User: The target is a bacterial addiction module antidote protein, or possibly one domain of it. Where does my 93-residue minibinder sit on it?

Target: MMKEEFKPFDAAEYLETVEDMAGYLDACLDEDTGDGMLVRLALKDIARAYGMTQIARDTGLGRESLYKALGRGGNPEFATIMKVIKALGLKLHASTA

Starting binder: PSKEEIVAERLIEELLKSETKTVLVENKKGYVVALEIIDEISEDTYIVRVFLPKPGPPSNAGLFVAVIINGKLYAKPEQLKAFYNSVKKVFQN

Backbone model:
């Protein structure tokens, strides 16, 4: 149909501010089933919006290694996750369900 | 089938054949419906992220997880309603 143009989607393009990034991560934490996949993918999207090269530098990981760690099949150490969150200027807070 | 069901079906078809494992449709008012495959359970079953941003860049823009089985989307009732309402808005203006 002429009104609907199907395009590729990139969540990173919707993350303009740190507040956008924090809210996005919160939403993914709420939806994650407990295996961390959504959280990792959210961090990847956020890192891409922020600047993957900069996050790689700040975490001490290679850019390719960061993509793999935060990707669908990644299993990064928790310390890696915390380094990424810190490099993004974000904090984690706990609340009850 | 309704118009939003037809559009949703085509959106999913485009998603499943996409190289990026993503698809987006939007209107000029900034309403968006977007899907991303995050896991392929089998050749007919996919875990997807659904994004229903309203105009502007909202931080929690209607994000939820759903399942596509044989080209059809399954989610909680309120999420399905939100999905089809968003498809309707993109189609209507």
């Amino acid at each position: 149909m002429m009104k609907e143009e199907f395009k590729p989607f990139d969540a990173a393009e919707y993350l303009e501010t740190v507040e956008d990034m924090a809210g996005y991560l919160d939403a993914c934490l709420d939806e994650d089933t407990g295996d961390g996949m959504l959280v990792r993918l959210a961090l990847k999207d956020i890192a891409r919006a922020y600047g993957m090269t900069q996050i790689a530098r700040d975490t001490g990981l290679g850019r390719e290694s960061l993509y793999k760690a935060l990707g669908r099949g990644g299993n990064p150490e928790f310390a890696t996750i915390m380094k990424v969150i810190k490099a993004l200027g974000l904090k984690l807070h706990a609340s009850t369900a | 089938p309704s118009k939003e069901e037809i559009v949703a079906e085509r959106l999913i078809e485009e998603l499943l054949k996409s190289e990026t494992k993503t698809v987006l449709v939007e209107n000029k008012k900034g309403y968006v419906v977007a899907l991303e495959i995050i896991d392929e359970i089998s050749e007919d079953t996919y875990i997807v992220r659904v994004f229903l941003p309203k105009p502007g860049p909202p931080s929690n823009a209607g994000l939820f997880v759903a399942v596509i089985i044989n080209g059809k989307l399954y989610a909680k009732p309120e999420q399905l309603k939100a999905f089809y309402n968003s498809v309707k808005k993109v189609f209507q203006n």

Advisor: The site includes the target's loop from Lys3 to Phe9, a helical surface bearing Tyr14, Tyr24, Leu38 and Asp45, and Arg72 in another loop. All structures and outcomes here are computed, so each verdict reflects how a predicted interface scores, with no experiment behind it. Each variant is compared with its parent, the best design so far.

User: What happens with Arg10 to Glu, Glu14 to Val and Arg49 to Ala?

Advisor: Binder Arg10 and Glu14, in helix 1, rest against target Phe6. Arg49, in strand 3, hydrogen-bonds to target Tyr24, touches Leu38 and forms a salt bridge with Asp45. The variant ranks lower. It has no reliable pose, so lost contacts are only a possible cause, and no single mutation can be blamed.

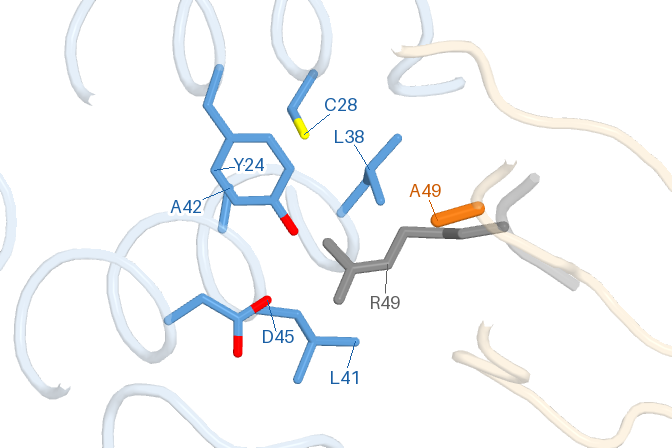
Arg49 to Ala near target Tyr24, Leu38 and Asp45, with the old side chain gray, the new one orange and target residues blue. The close-ups each come from a single predicted structure, whose polar contacts are dashed; the description keeps to bonds found in a majority of the models.

User: And Ser59 to Gly?

Advisor: This binder loop residue grazes target Gly23 and Tyr24. The mutation is predicted to be harmless, but a tie leaves the parent in place. Glycine just brushes target Asp20, and the serine side chain probably contributes little.

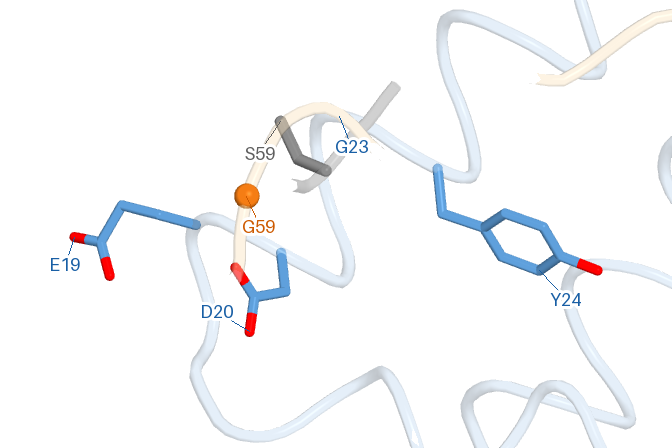
Ser59 to Gly beside target Asp20, Gly23 and Tyr24.

User: What about Asp39 to Phe with Gln92 to Thr?

Advisor: Binder Asp39, in strand 2, scarcely reaches target Arg72, and loop residue Gln92 has no lasting target contact. The ranking is essentially unchanged. Both replacements remain just as peripheral, so the aromatic ring apparently finds little to pack against.

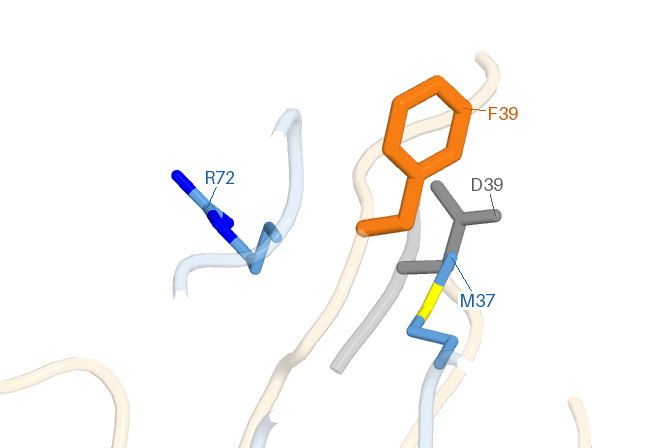
Asp39 to Phe near target Met37 and Arg72.

User: How does Pro57 to Asn fare?

Advisor: Pro57 lies in a binder loop with no consistent hold on the target. The predicted effect is neutral. Asparagine makes no stable contact either, which suggests this loop can do without proline's rigidity.

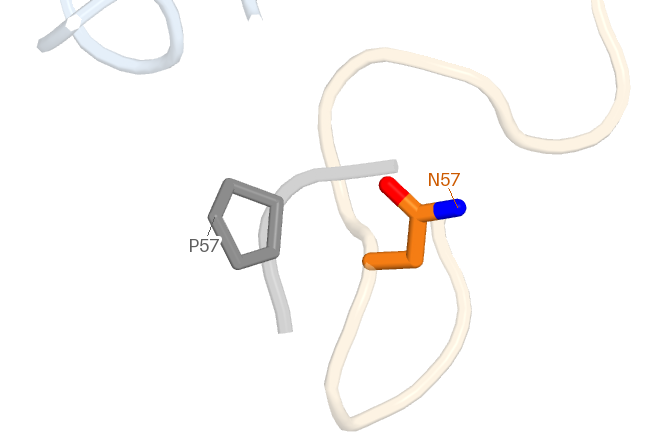
Pro57 to Asn, with the old binder laid onto the new pose and no target residue close enough to draw.

User: What does Thr22 to Trp do?

Advisor: Thr22, in binder strand 1, lies against target Phe9 and hydrogen-bonds to its backbone. The mutation is predicted to weaken binding. No dependable pose emerges, but tryptophan may be too large for a spot that suits a small hydroxyl-bearing side chain.

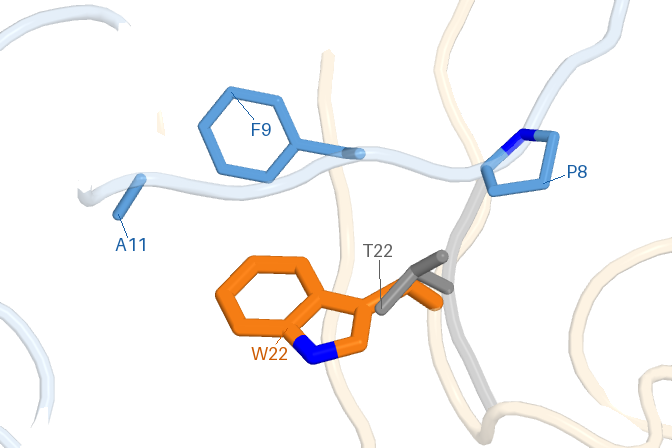
Thr22 to Trp beside target Pro8, Phe9 and Ala11.

User: And Leu24 to Gln?

Advisor: Leu24, also in strand 1, shares a backbone hydrogen bond with target Lys7 and contacts Lys7, Phe9 and Tyr14. This variant ranks level with the parent, which stays. Glutamine keeps the backbone pairing and the Lys7 and Phe9 contacts, and hydrogen-bonds to Tyr14, perhaps offsetting the lost hydrophobic packing.

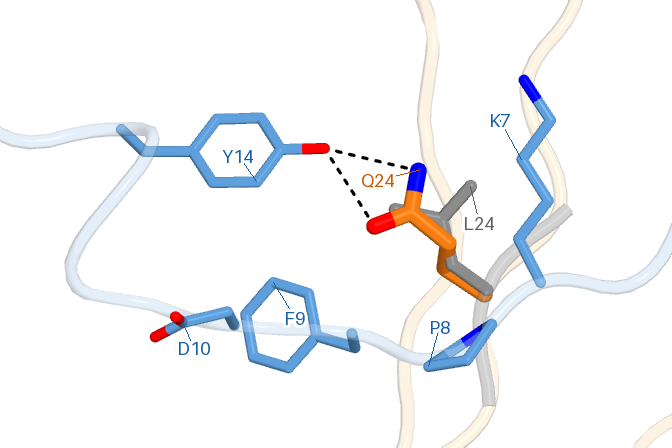
Leu24 to Gln among target Lys7, Phe9 and Tyr14.

User: What about Pro53 to Ile?

Advisor: Pro53, in binder strand 3, only skims target Tyr14. The variant ranks higher and becomes the parent. Isoleucine packs against Tyr14, while binder Leu24 trades that residue for target Pro8. A branched hydrophobic side chain probably covers the ring better, and it generally suits a strand better than proline does.

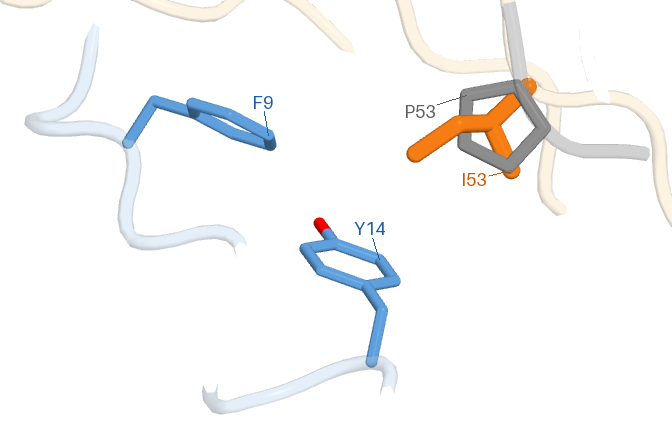
Pro53 to Ile beside target Phe9 and Tyr14.

User: How do Val7 to Asp and Ile38 to Gln fare together?

Advisor: Binder Val7, in helix 1, touches target Glu4. Ile38, in strand 2, meets target Met37 and Leu41 and has a backbone hydrogen bond to Arg72. The pair is predicted to be harmful. Asp7 loses steady contact, and Gln38 keeps only the hydrogen bond. Repulsion from target Glu4, lost hydrophobic packing or both could be responsible.

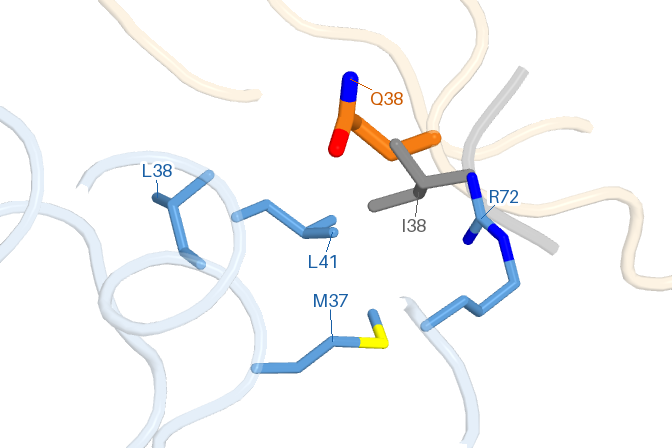
Ile38 to Gln near target Met37, Leu41 and Arg72.

User: And Val7 to Leu with Leu11 to Asn?

Advisor: In binder helix 1, Val7 meets target Glu4 and Leu11 meets target Phe6. The variant is far inferior by the score and cannot be placed confidently on the target. Polar asparagine may spoil the hydrophobic seat for Phe6, though the larger residue at position 7 could also matter.

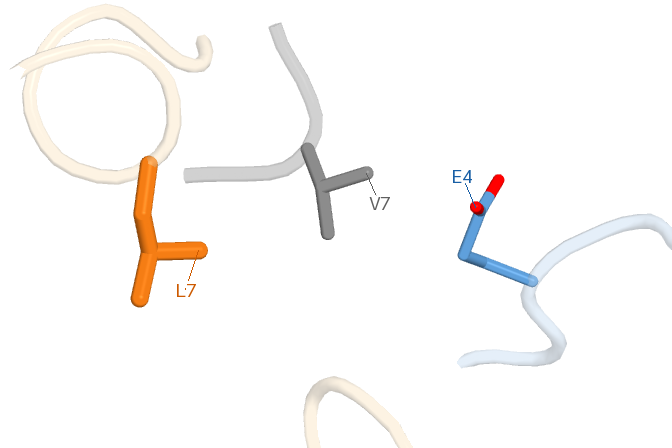
Val7 to Leu near target Glu4, with the variant laid onto the parent's pose.

User: What about Asp39 to Glu, Arg49 to Trp and Ile53 to Met?

Advisor: Binder Asp39 grazes target Arg72, Arg49 engages target Tyr24, Leu38, Leu41 and Asp45, and Ile53 covers target Tyr14. The predicted effect is negative. Glu39 stays marginal and Met53 still reaches Tyr14. Trp49 lies against target Tyr24, Cys28, Glu31 and Leu38 without arginine's polar bonds. Its bulk may fit poorly, but the mutations cannot be separated.

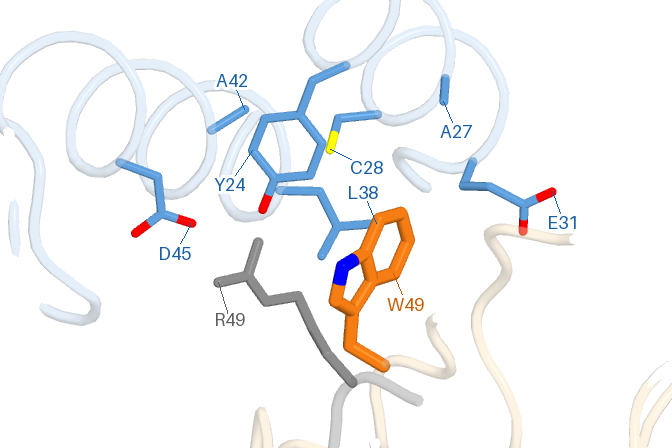
Arg49 to Trp among target Tyr24, Cys28, Glu31 and Leu38.

User: What does Thr22 to His do?

Advisor: Binder Thr22 holds target Phe9 through packing and a hydrogen bond to its backbone. The variant ranks lower. Histidine keeps both interactions and adds target Pro8, so the contacts do not explain the drop. Taken with the tryptophan result, it suggests a preference for a small, strand-favoring residue.

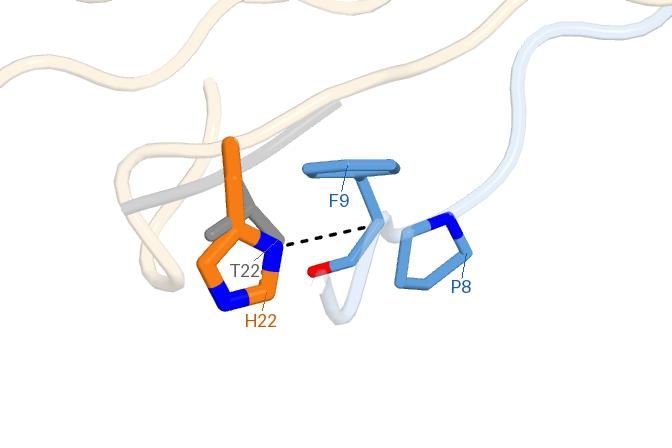
Thr22 to His beside target Pro8 and Phe9.

User: And Asn60 to Leu with Val87 to Leu?

Advisor: Neither Asn60, in a binder loop, nor Val87, in helix 2, has a steady target contact. The pair is predicted to strengthen binding greatly, and both mutations are carried forward. Leu60 nestles against target Ala11, Tyr14, Leu15 and Tyr24, while Leu87 stays out of the interface. Filling that hydrophobic patch is a plausible reason, although an internal effect of Leu87 cannot be excluded.

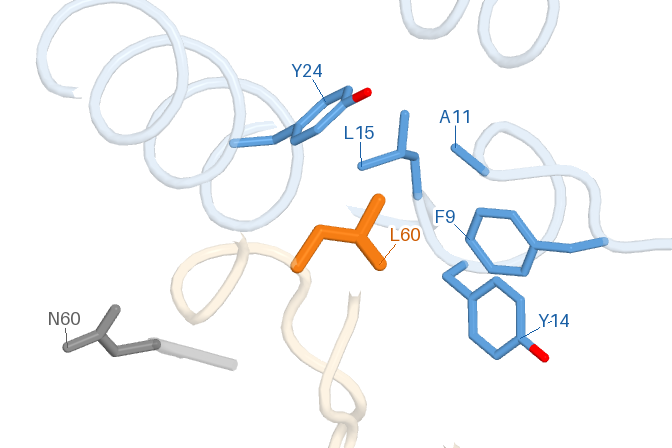
Asn60 to Leu near target Ala11, Tyr14, Leu15 and Tyr24, with the old binder laid onto the new pose.

User: What happens with Arg10 to Glu, Ile37 to Tyr and Arg49 to Met?

Advisor: Binder Arg10 now touches target Phe6 and forms a salt bridge with Glu4. Ile37, in strand 2, has a backbone hydrogen bond to target Arg72, and Arg49 engages target Tyr24, Leu38 and Asp45. The combination is superior by the score and becomes the parent. Glu10, Tyr37 and Met49 keep target Phe6, Arg72 and Leu38 respectively, but both salt bridges disappear. Binder Val7 gains target Glu4 and Phe6, and binder Val32 gains target Tyr14, so better packing elsewhere may outweigh the losses.

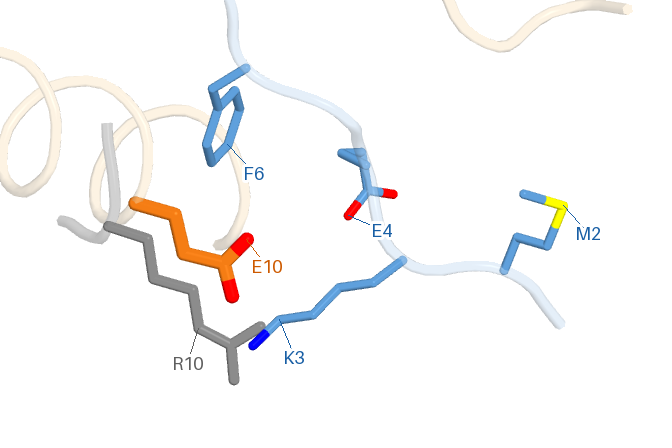
Arg10 to Glu near target Glu4 and Phe6.

User: How about Val25 to Ile with Phe64 to His?

Advisor: Binder Val25, in strand 1, sits against target Phe6, while Phe64, in strand 4, hardly reaches target Glu31. This variant ranks far lower. Ile25 touches target Glu4 and Phe6, binder Val7 loses both, and His64 stays marginal. Crowding around Phe6 is one possibility, and poorer packing within the binder from histidine is another.

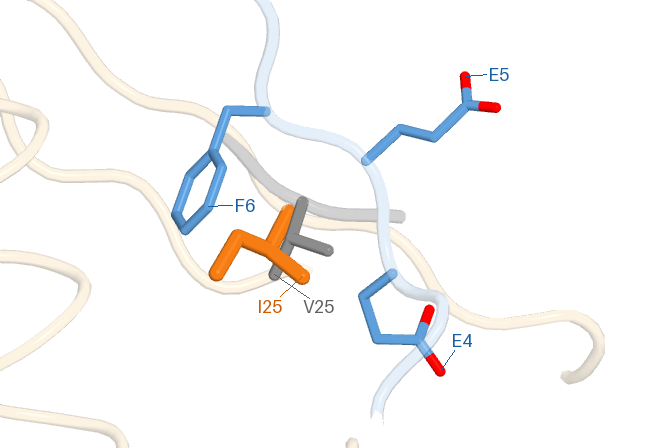
Val25 to Ile beside target Glu4, Glu5 and Phe6.

User: And Glu10 to Phe, Leu11 to Phe and Ala34 to Trp?

Advisor: Binder Glu10 and Leu11 contact target Phe6, and Ala34, in strand 2, contacts target Phe9. The predicted effect is strongly negative. There is no trustworthy pose to inspect, but the added rings may take up space that the target's own phenylalanines need.

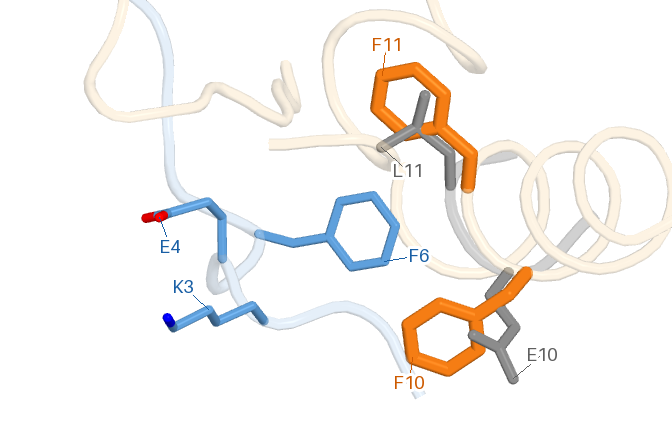
Glu10 to Phe and Leu11 to Phe near target Lys3, Glu4 and Phe6.

User: What does Leu24 to Phe do?

Advisor: Binder Leu24 pairs with the backbone of target Lys7 and lies along Lys7, Pro8 and Phe9. The mutation is predicted to weaken binding sharply. Phenylalanine keeps those contacts, but binder Val7, Pro57 and Ser59 lose target Glu4, Thr17 and Asp20 respectively. Since flexible glutamine is tolerated in an earlier parent, the rigid ring may be shifting the wider interface.

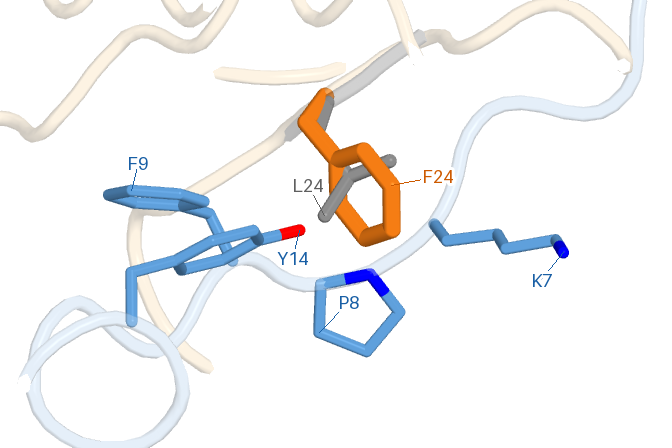
Leu24 to Phe among target Lys7, Pro8, Phe9 and Tyr14.

User: What about Met49 to Arg with Phe91 to Leu?

Advisor: Binder Met49 touches target Leu38, and Phe91, in helix 2, touches target Glu4. The variant is inferior by the score. Leu91 keeps its contact and Arg49 regains its bonds to target Tyr24 and Asp45, while binder Val32 and Pro57 lose target Tyr14 and Thr17. The restored salt bridge apparently cannot offset the costs, which could stem from either mutation.

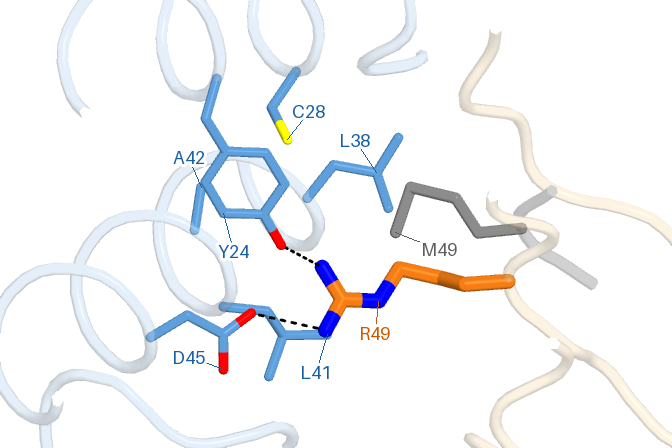
Met49 to Arg near target Tyr24, Leu38, Leu41 and Asp45.

User: Which design ranks highest overall?

Advisor: It carries Arg10 to Glu, Ile37 to Tyr, Arg49 to Met, Pro53 to Ile, Asn60 to Leu and Val87 to Leu. It ranks far above the start, and its interface is predicted with confidence.

Its sequence: PSKEEIVAEELIEELLKSETKTVLVENKKGYVVALEYIDEISEDTYIVMVFLIKPGPPSLAGLFVAVIINGKLYAKPEQLKAFYNSLKKVFQN

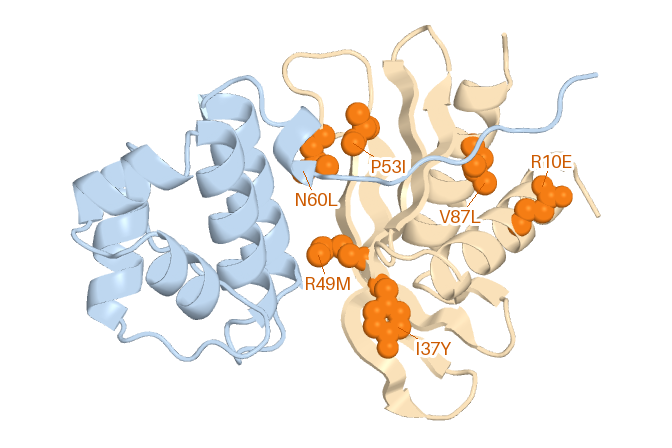
The whole complex, with the target pale blue, the binder pale orange and side chains that differ from the start as orange spheres.

User: What does this target want from a binder?

Advisor: The predictions favor a close fit around target Phe6 and Phe9. Binder Val7, Leu11, Val23 and Val25 give Phe6 a seat of modest aliphatic side chains, while small Thr22 and Ala34 accommodate Phe9. Binder position 24 pairs with the backbone of target Lys7 and accepts leucine or glutamine.

They also favor hydrophobic cover for the target's helices: binder Ile53 on target Tyr14, binder Phe51, Leu60 and Leu63 on target Tyr24, and binder Met49 on target Leu38. Of these, only Ile53 is predicted to be helpful as a lone mutation, since the others are unchanged or arrive in groups. A salt bridge to target Asp45 appears optional, and binder positions 39, 57, 59 and 92 tolerate the replacements tried.

The clearest thing to avoid is an aromatic ring at binder position 22 or 24. With less certainty, because the mutations come together, the predictions also disfavor polar residues at 7, 11 and 38, alanine or tryptophan at 49, and extra bulk around target Phe6 and Phe9.